Designing a minibinder against a fungal hypersensitive response-inducing protein

This site poses a problem of mixed chemistry. Across its strands and loops, aromatic and aliphatic side chains lie among polar and charged ones, so a binder must cover greasy patches while accommodating groups that would otherwise bond with water. The target is a hypersensitive response-inducing protein from Dikarya, possibly a single domain of it.

Target sequence: MFSSVGKIVALAAMFSSALAAQPTGGPAVMTLQIWSGPFTCPAPNSAIPTDGSAGTLLKTITIPEVTCAVANFPLDSAFTATMTTAPKTGTAGCYVQLFKEQGCGTTLTNQYHGYPFDSVVVGSGVGCGNPVAFPYGAVEIVCE

Starting binder: MISERELRRRLREKLRRIRGAGQEEAIRLAEEMAEAAKDYPDYKEMAEFLIFELPHMFDIQGRLTKHGLDYIRRLERLLQ

Here is the predicted structure of the unmutated complex.
């Protein structure tokens, strides 16, 4: 009799611990802005000036994780990204990924580069990023 | 010239080794990938960009970041 009651209590405790440990929140959402340049980022956490010295604002993109946005990132351009919704709890990091082609598919020719967010909370960002090898044609936020 | 199937097998083997390598060895392995792929332009382009990207994929302790590991695993899946 007592062993059956003890099993029920232990099982309930295990379920409570599992539920408390399950991820909550997400998907992350970022707002990304592309400035025409020419502007070279002095550091990844620097800000892009809005006084005209980084050119004009070309585009503002707001996307969640697992959403590919087609957008042109000219070689001399600079972008900033800000996390407006945090990823699920337990996420180790997030990245802006810029893709060479006009899509976010993994292929032999669709090269991409990752720009890390400085944290995984609302307000985290890529302060300043430059295209590194060629103009890019698409963007995604990825969190792990 | 080796077949595309055999090339993919060789490239996957080098990617597997990159997962456990430090930065210098990882770059050397990617250079071997580019040479192995010399007769296959798209595979060679992929390997050459990997050489470029690998320095951005390591942390200050000389280990692949989570971004780097994801990058390598995506290529492994692509080359199945």
């Amino acid at each position: 009799m007592f062993s059956s009651v003890g099993k029920i209590v232990a099982l309930a405790a295990m379920f409570s611990s599992a539920l408390a440990a399950q991820p909550t929140g997400g998907p992350a959402v970022m707002t990304l802005q592309i400035w025409s340049g020419p502007f070279t980022c002095p550091a990844p956490n620097s800000a892009i000036p809005t006084d005209g010295s980084a050119g004009t604002l070309l585009k503002t993109i707001t996307i969640p994780e697992v959403t590919c946005a087609v957008a042109n990132f000219p070689l001399d351009s600079a972008f900033t990204a800000t996390m407006t919704t945090a990823p699920k709890t337990g996420t180790a990091g997030c990245y802006v990924q810029l893709f060479k082609e006009q899509g976010c598919g993994t292929t032999l020719t669709n090269q991409y580069h990752g720009y890390p967010f400085d944290s995984v909370v609302v307000g985290s960002g890529v302060g300043c990023g430059n295209p590194v090898a060629f103009p890019y044609g698409a963007v995604e936020i990825v969190c792990e | 010239m080796i077949s595309e199937r055999e090339l993919r097998r060789r490239l996957r083997e080098k990617l597997r080794r990159i997962r456990g390598a430090g930065q210098e060895e990882a770059i050397r392995l990617a250079e071997e990938m580019a040479e192995a792929a010399k007769d296959y332009p798209d595979y060679k382009e992929m390997a050459e960009f990997l050489i470029f990207e690998l320095p951005h994929m390591f942390d200050i302790q000389g280990r692949l970041t989570k971004h780097g590991l994801d990058y390598i695993r995506r290529l492994e899946r692509l080359l199945q």

The 80-residue binder meets the site with helices 3 and 4. Residues numbered up to 80 below are the binder's, and all higher numbers are the target's. Every structure and outcome here is computed, not measured. Each trial mutates the baseline, the best design so far, and is compared with it.

1. What does E45D do, given that Glu45 on helix 3 forms a salt bridge with the target's Lys100? Predicted affinity is about the same, and the baseline stays. The shorter aspartate loses the bridge and only grazes Gln111, suggesting that this charge pair contributes little.

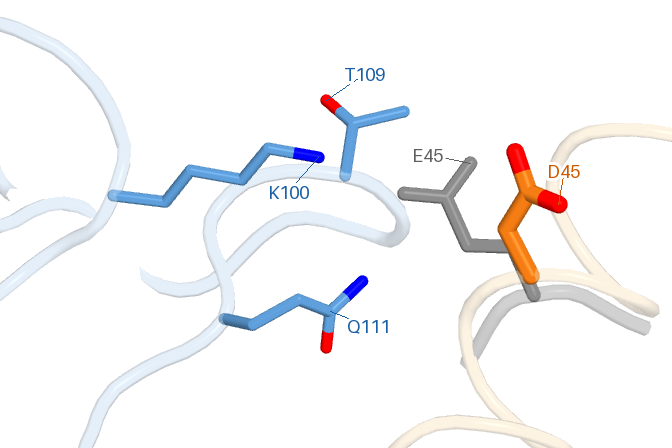
E45D is shown with Lys100, Thr109 and Gln111, with the old side chain gray, the new one orange and the target's residues blue. Throughout, dashed lines are the polar contacts of just the one model drawn; some don't hold up in repeat predictions, and the text doesn't count them.

2. How does K66R fare on helix 4, where Lys66 rests against the target's Ala92? Predicted affinity is higher, and this becomes the baseline. Arg66 keeps Ala92, adds Tyr95 and forms a salt bridge with Glu144, while Asp70 gains a hydrogen bond to Tyr112. The broad guanidinium group probably suits a spot offering both a ring and a carboxylate.

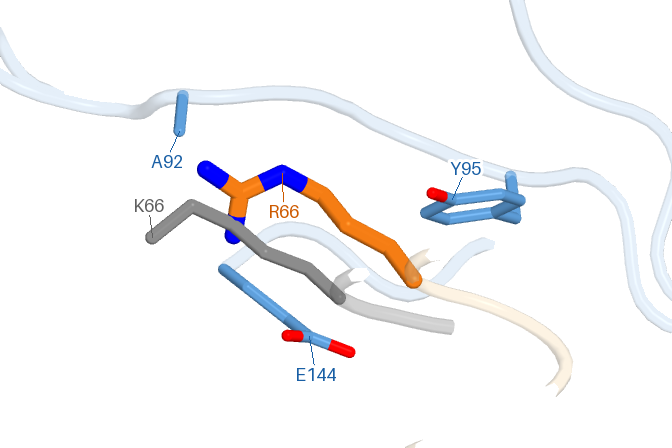
K66R is shown with the target's Ala92, Tyr95 and Glu144.

3. What follows from F52S+Y71F+L78F? Phe52 covers Val132 and Ala133, Tyr71 contacts Tyr112 with a backbone hydrogen bond, and Leu78 lies along Thr106, Thr107 and Leu108. Predicted affinity is far lower, and the variant is dropped. No reliable bound arrangement emerges, so the three mutations cannot be judged separately.

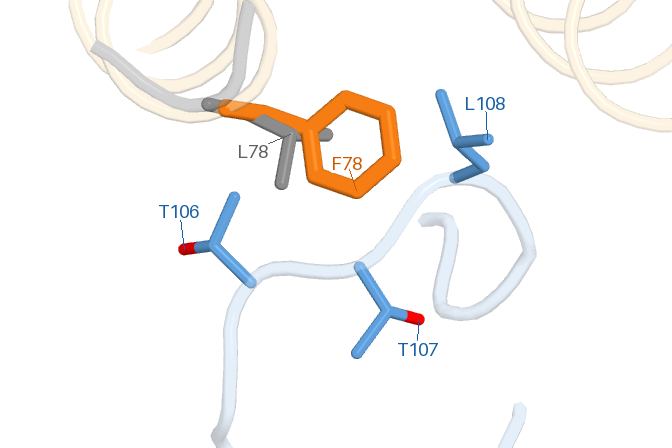
L78F, with the variant laid onto the earlier design's pose, is shown beside Thr106, Thr107 and Leu108.

4. And what of F52E alone, which replaces the ring over Val132 and Ala133 with an acid? The baseline stays, because predicted affinity is lower. Glu52 just brushes Ala133, so lost nonpolar contact is a plausible cost in this setting.

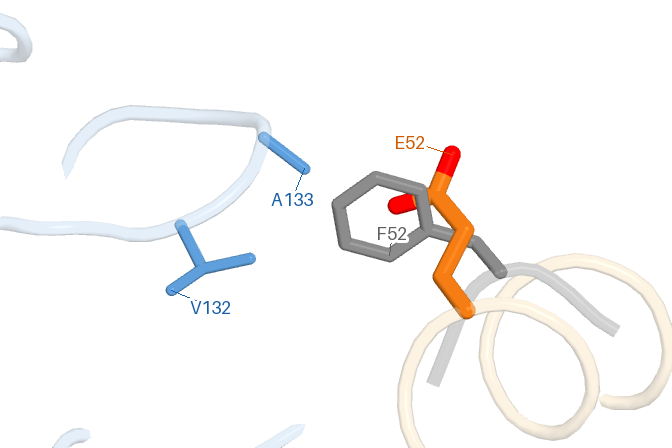
F52E is shown with the target's Val132 and Ala133.

5. What happens with E53A, when Glu53 on helix 3 leans on His113 and hydrogen-bonds to it? Predicted affinity is far lower, and the mutation is discarded. Ala53 makes no lasting contact, while His67 and Asp70 lose their links to Tyr112 and Arg74 its bond to Gln97. Glu53 seems to help seat helix 4 as well as holding the histidine.

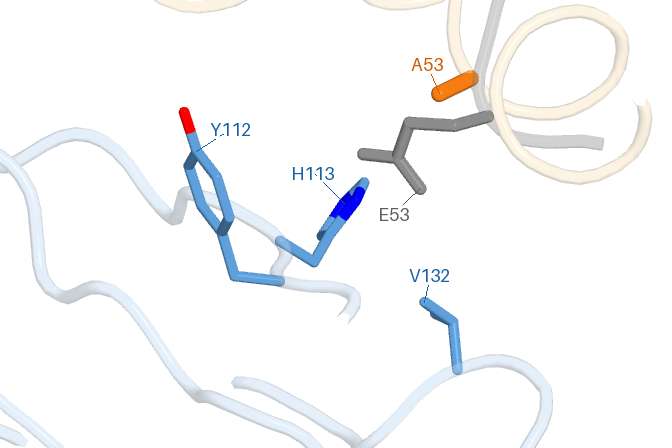
E53A is shown with the target's Tyr112, His113 and Val132.

6. Where does Y43G+E45D+L78Q lead? Tyr43 and Leu78 both touch Leu108, and Glu45 pairs with Lys100. The result is a far lower predicted affinity, leaving the baseline in place. The complex cannot be modelled with confidence. Since E45D alone was neutral, suspicion falls on stripping nonpolar cover from Leu108, and glycine may also weaken the helix.

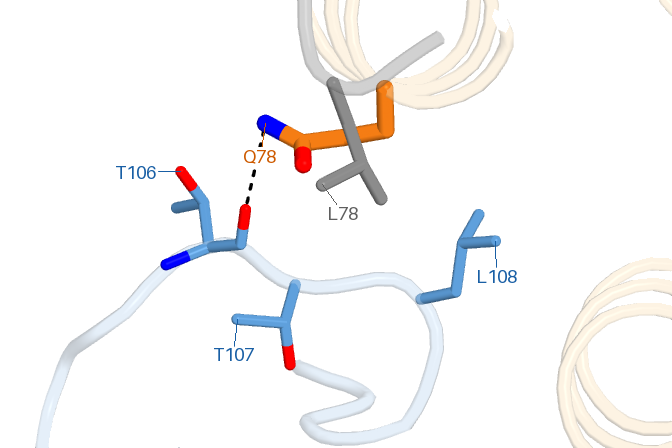
L78Q is shown with the target's Thr106, Thr107 and Leu108.

7. What is the effect of H67R on helix 4? His67 touches Tyr95, Tyr112, His113 and Gly114, and hydrogen-bonds to the Gly114 backbone. Predicted affinity hardly moves, so histidine stays. Arg67 keeps only Tyr95 and Gly114. The Asp70–Tyr112 and Arg74–Gln97 bonds and the Phe52–Ala133 contact also go, while Phe49 gains Tyr112. The lost contacts appear dispensable or compensated.

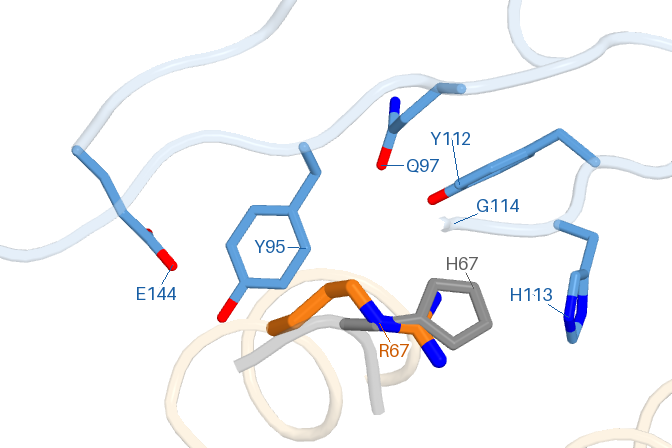
H67R is shown with Tyr95, Tyr112, His113, Gly114 and neighboring target residues.

8. Does D42E matter, lengthening a helix 3 acid that sits against Leu108? Predicted affinity is essentially unchanged, and the baseline remains. Glu42 also reaches Thr109, but with the same charge and no new polar partner, the extra length apparently offers little.

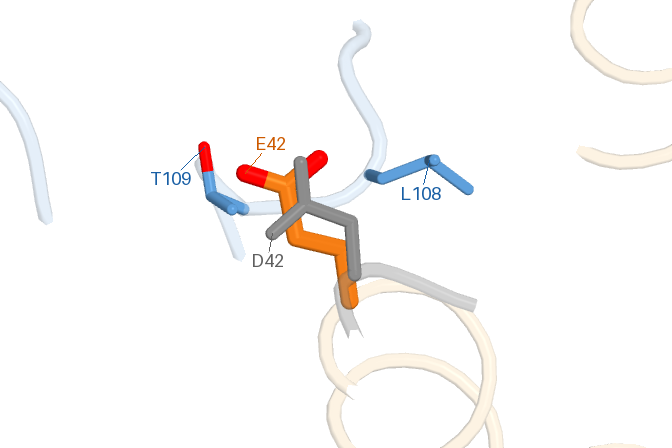
D42E is shown with the target's Leu108 and Thr109.

9. How does E45D+R74Y+L78Q turn out? Glu45 pairs with Lys100, Arg74 bonds to Gln97 and touches Thr106 and Tyr112, and Leu78 lines the Thr106–Leu108 loop. Predicted affinity is far lower, and nothing is kept. With no dependable structure to inspect, either helix 4 mutation could be responsible, or both.

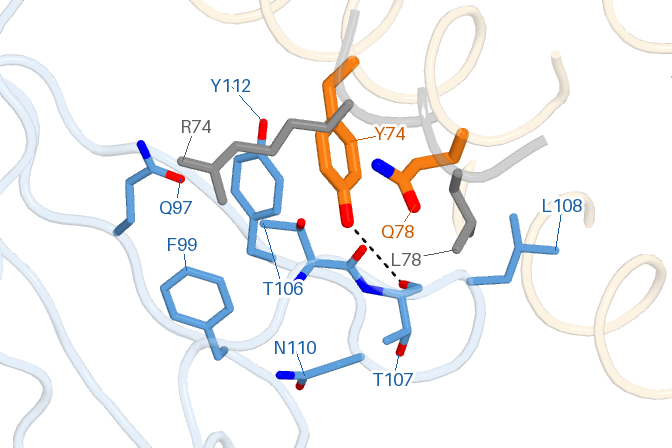
R74Y+L78Q is shown with Gln97, Thr106, Leu108, Tyr112 and nearby target residues.

10. What does R74L do by itself to the position that meets Gln97, Thr106 and Tyr112? It gives a far lower predicted affinity and is set aside. The binder's placement becomes uncertain. Trial 7 lost the Gln97 bond without penalty, so the trouble may instead be a branched, greasy side chain in polar surroundings.

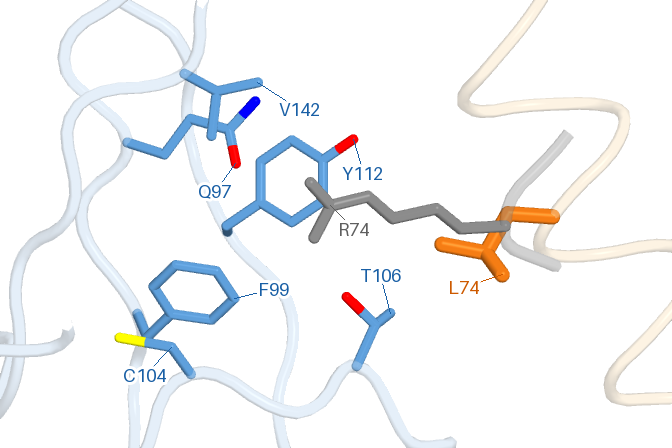
R74L is shown with Gln97, Thr106, Tyr112 and nearby target residues.

11. What comes of E53Q+L78S, altering both the partner of His113 and the leucine on the Thr106–Leu108 loop? The baseline holds, as predicted affinity is far lower. No trustworthy complex is obtained. Glutamine removes a charge and serine removes nonpolar bulk, and either could matter.

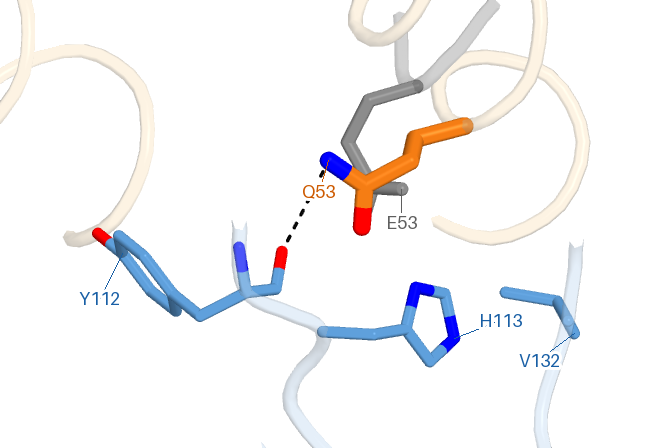
E53Q is shown with the target's Tyr112, His113 and Val132.

12. How does R9K+H67R+Y71H compare? Arg9 on helix 1 has no stable target contact, His67 meets Tyr95 and the stretch from Tyr112 to Gly114, and Tyr71 lies against Tyr112. Predicted affinity is higher, and all three mutations enter the baseline. Lys9 stays off the target and Arg67 touches Tyr95 and Gly114, while His71 keeps Tyr112 and hydrogen-bonds to Gln111. Met46 gains a backbone bond to Gln111, Glu45 meets Thr109 and Phe49 meets Lys100, though Arg74 lets go of Gln97 and Leu78 of Thr106. Better polar pairing around Gln111 may explain the gain, but no trial isolates Y71H.

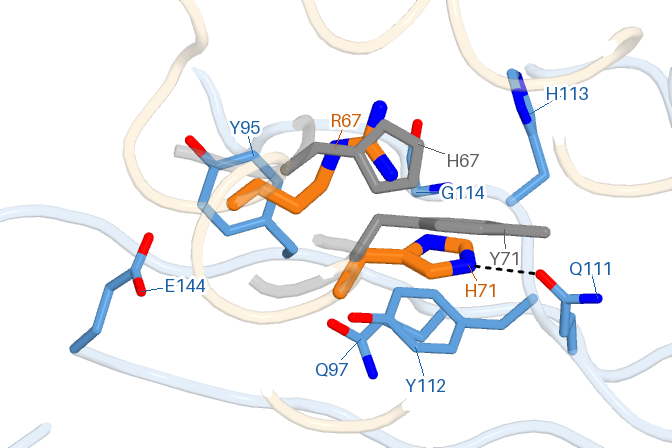
H67R+Y71H is shown with Tyr95, Gln111, Tyr112, Gly114 and nearby target residues.

13. What does F52E+R74S bring, now that Phe52 spans Val132, Ala133 and Phe134, and Arg74 touches Thr106 and Tyr112? A higher predicted affinity makes this the baseline. Glu52 retains Ala133 and Phe134, and Ser74 retains Thr106. Phe49 adds Tyr136 and Asp42 adds Thr109, although Glu45 approaches the like-charged Glu101. A small polar residue at 74 may let the helices settle differently. F52E alone was unfavorable on an earlier baseline, so context seems to matter, and neither mutation can take sole credit.

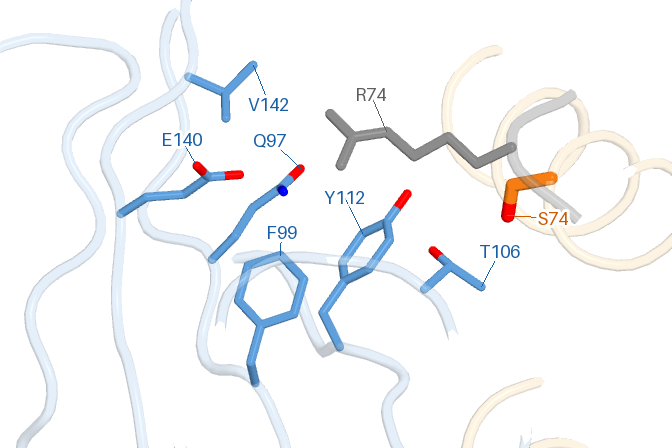
R74S is shown with Gln97, Thr106, Tyr112 and nearby target residues.

14. What changes with L50T, where Leu50 on helix 3 only skims Gln111? Predicted affinity is lower, and leucine stays. Thr50 hydrogen-bonds to Gln111 and Glu45 regains Lys100, but Asp42 loses Thr109 and Glu52 loses Ala133. The new bonds may not repay the lost packing, and threonine is also a poorer helix former.

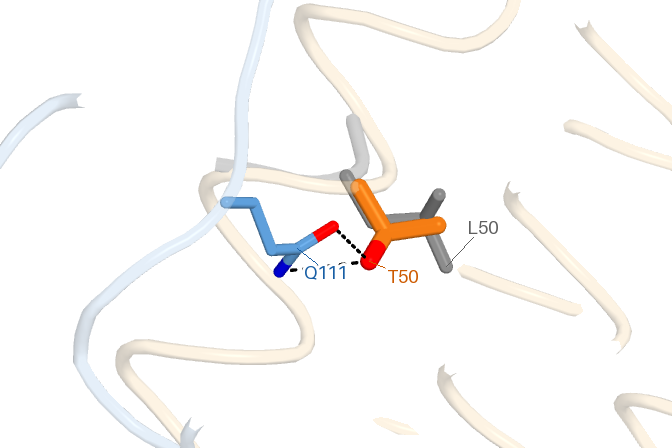
L50T is shown with the target's Gln111.

15. What about E45N+E52F+L75W? Glu45 touches Thr109 near Glu101, Glu52 meets Ala133 and Phe134, and Leu75 on helix 4 rests on Gln111. Predicted affinity is far lower, so the set is rejected. Asn45 leaves the target, Phe52 covers Val132 and Ala133, and Trp75 makes only glancing contacts. Met46 loses Leu108 and Gln111, and Phe49 loses Lys100. The bulky tryptophan may be displacing the binder, though it is not tested alone.

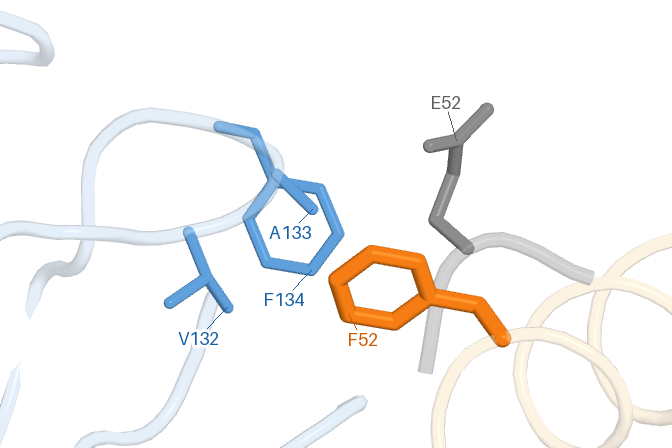
E52F is shown with the target's Val132, Ala133 and Phe134.

16. How does L50Q+H71T+L75M play out? All three original residues border Gln111, with His71 bonding to it and also touching Tyr112. This variant has a far lower predicted affinity and is not carried forward. Its binding mode is unresolved, so disruption around Gln111 is only a likely explanation.

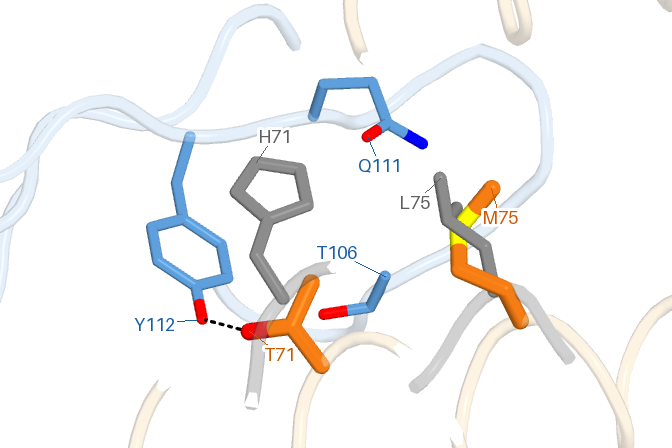
H71T+L75M is shown with the target's Thr106, Gln111 and Tyr112.

17. What results from E52D+E53L, when Glu52 touches Ala133 and Phe134, and Glu53 bonds to His113? Predicted affinity is lower, and both glutamates stay. Asp52 keeps only Ala133, while Leu53 trades His113 for Gln111, Tyr112 and Phe134. Phe49, His71 and Leu75 gain contacts, but Asp42 and Glu45 lose Thr109. The added packing probably fails to replace the His113 bond, although the shorter Asp52 may share the cost.

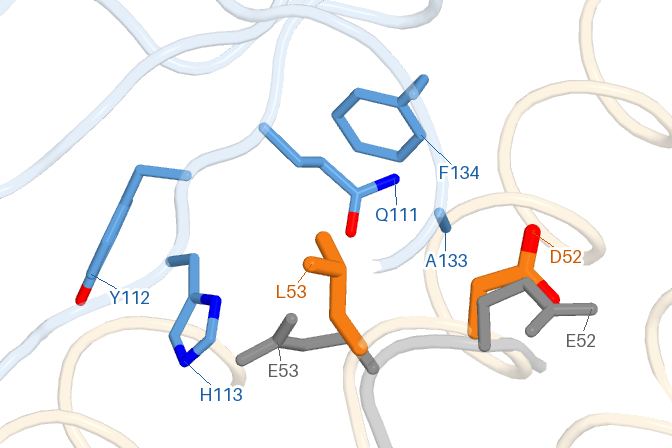
E52D+E53L is shown with Gln111, Tyr112, His113, Ala133 and Phe134.

The best design comes from trial 13 and carries R9K+F52E+K66R+H67R+Y71H+R74S. Its predicted affinity is far higher than that of the starting binder, and its interface is modelled with confidence.

Final binder: MISERELRKRLREKLRRIRGAGQEEAIRLAEEMAEAAKDYPDYKEMAEFLIEELPHMFDIQGRLTRRGLDHIRSLERLLQ

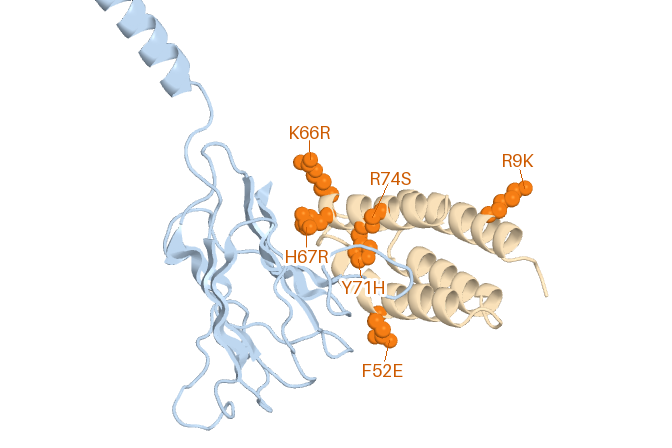
The final complex is shown with the target pale blue, the binder pale orange and the side chains that differ from the start as orange spheres.

The predictions favor a nonpolar framework with well-placed polar partners. Tyr43, Met46 and Leu78 gather around the target's Leu108, and Phe49 spreads across Lys100, Gln111, Tyr112, Phe134 and Tyr136. Glutamate at 53 is the preferred partner for His113, while His71 bonds to Gln111 with Leu75 alongside. Arginine at 66 helps when introduced, although its bridge to Glu144 is not among the final contacts. Small, polar Ser74 is favored together with Glu52, whereas positions 42, 45 and 67 each tolerate the single substitution tried.

The predictions argue against alanine at 53, leucine at 74 and trading Leu50 for threonine, even with a hydrogen bond in return. They also caution against replacing Leu75 or Leu78, though that evidence comes only from combined mutations.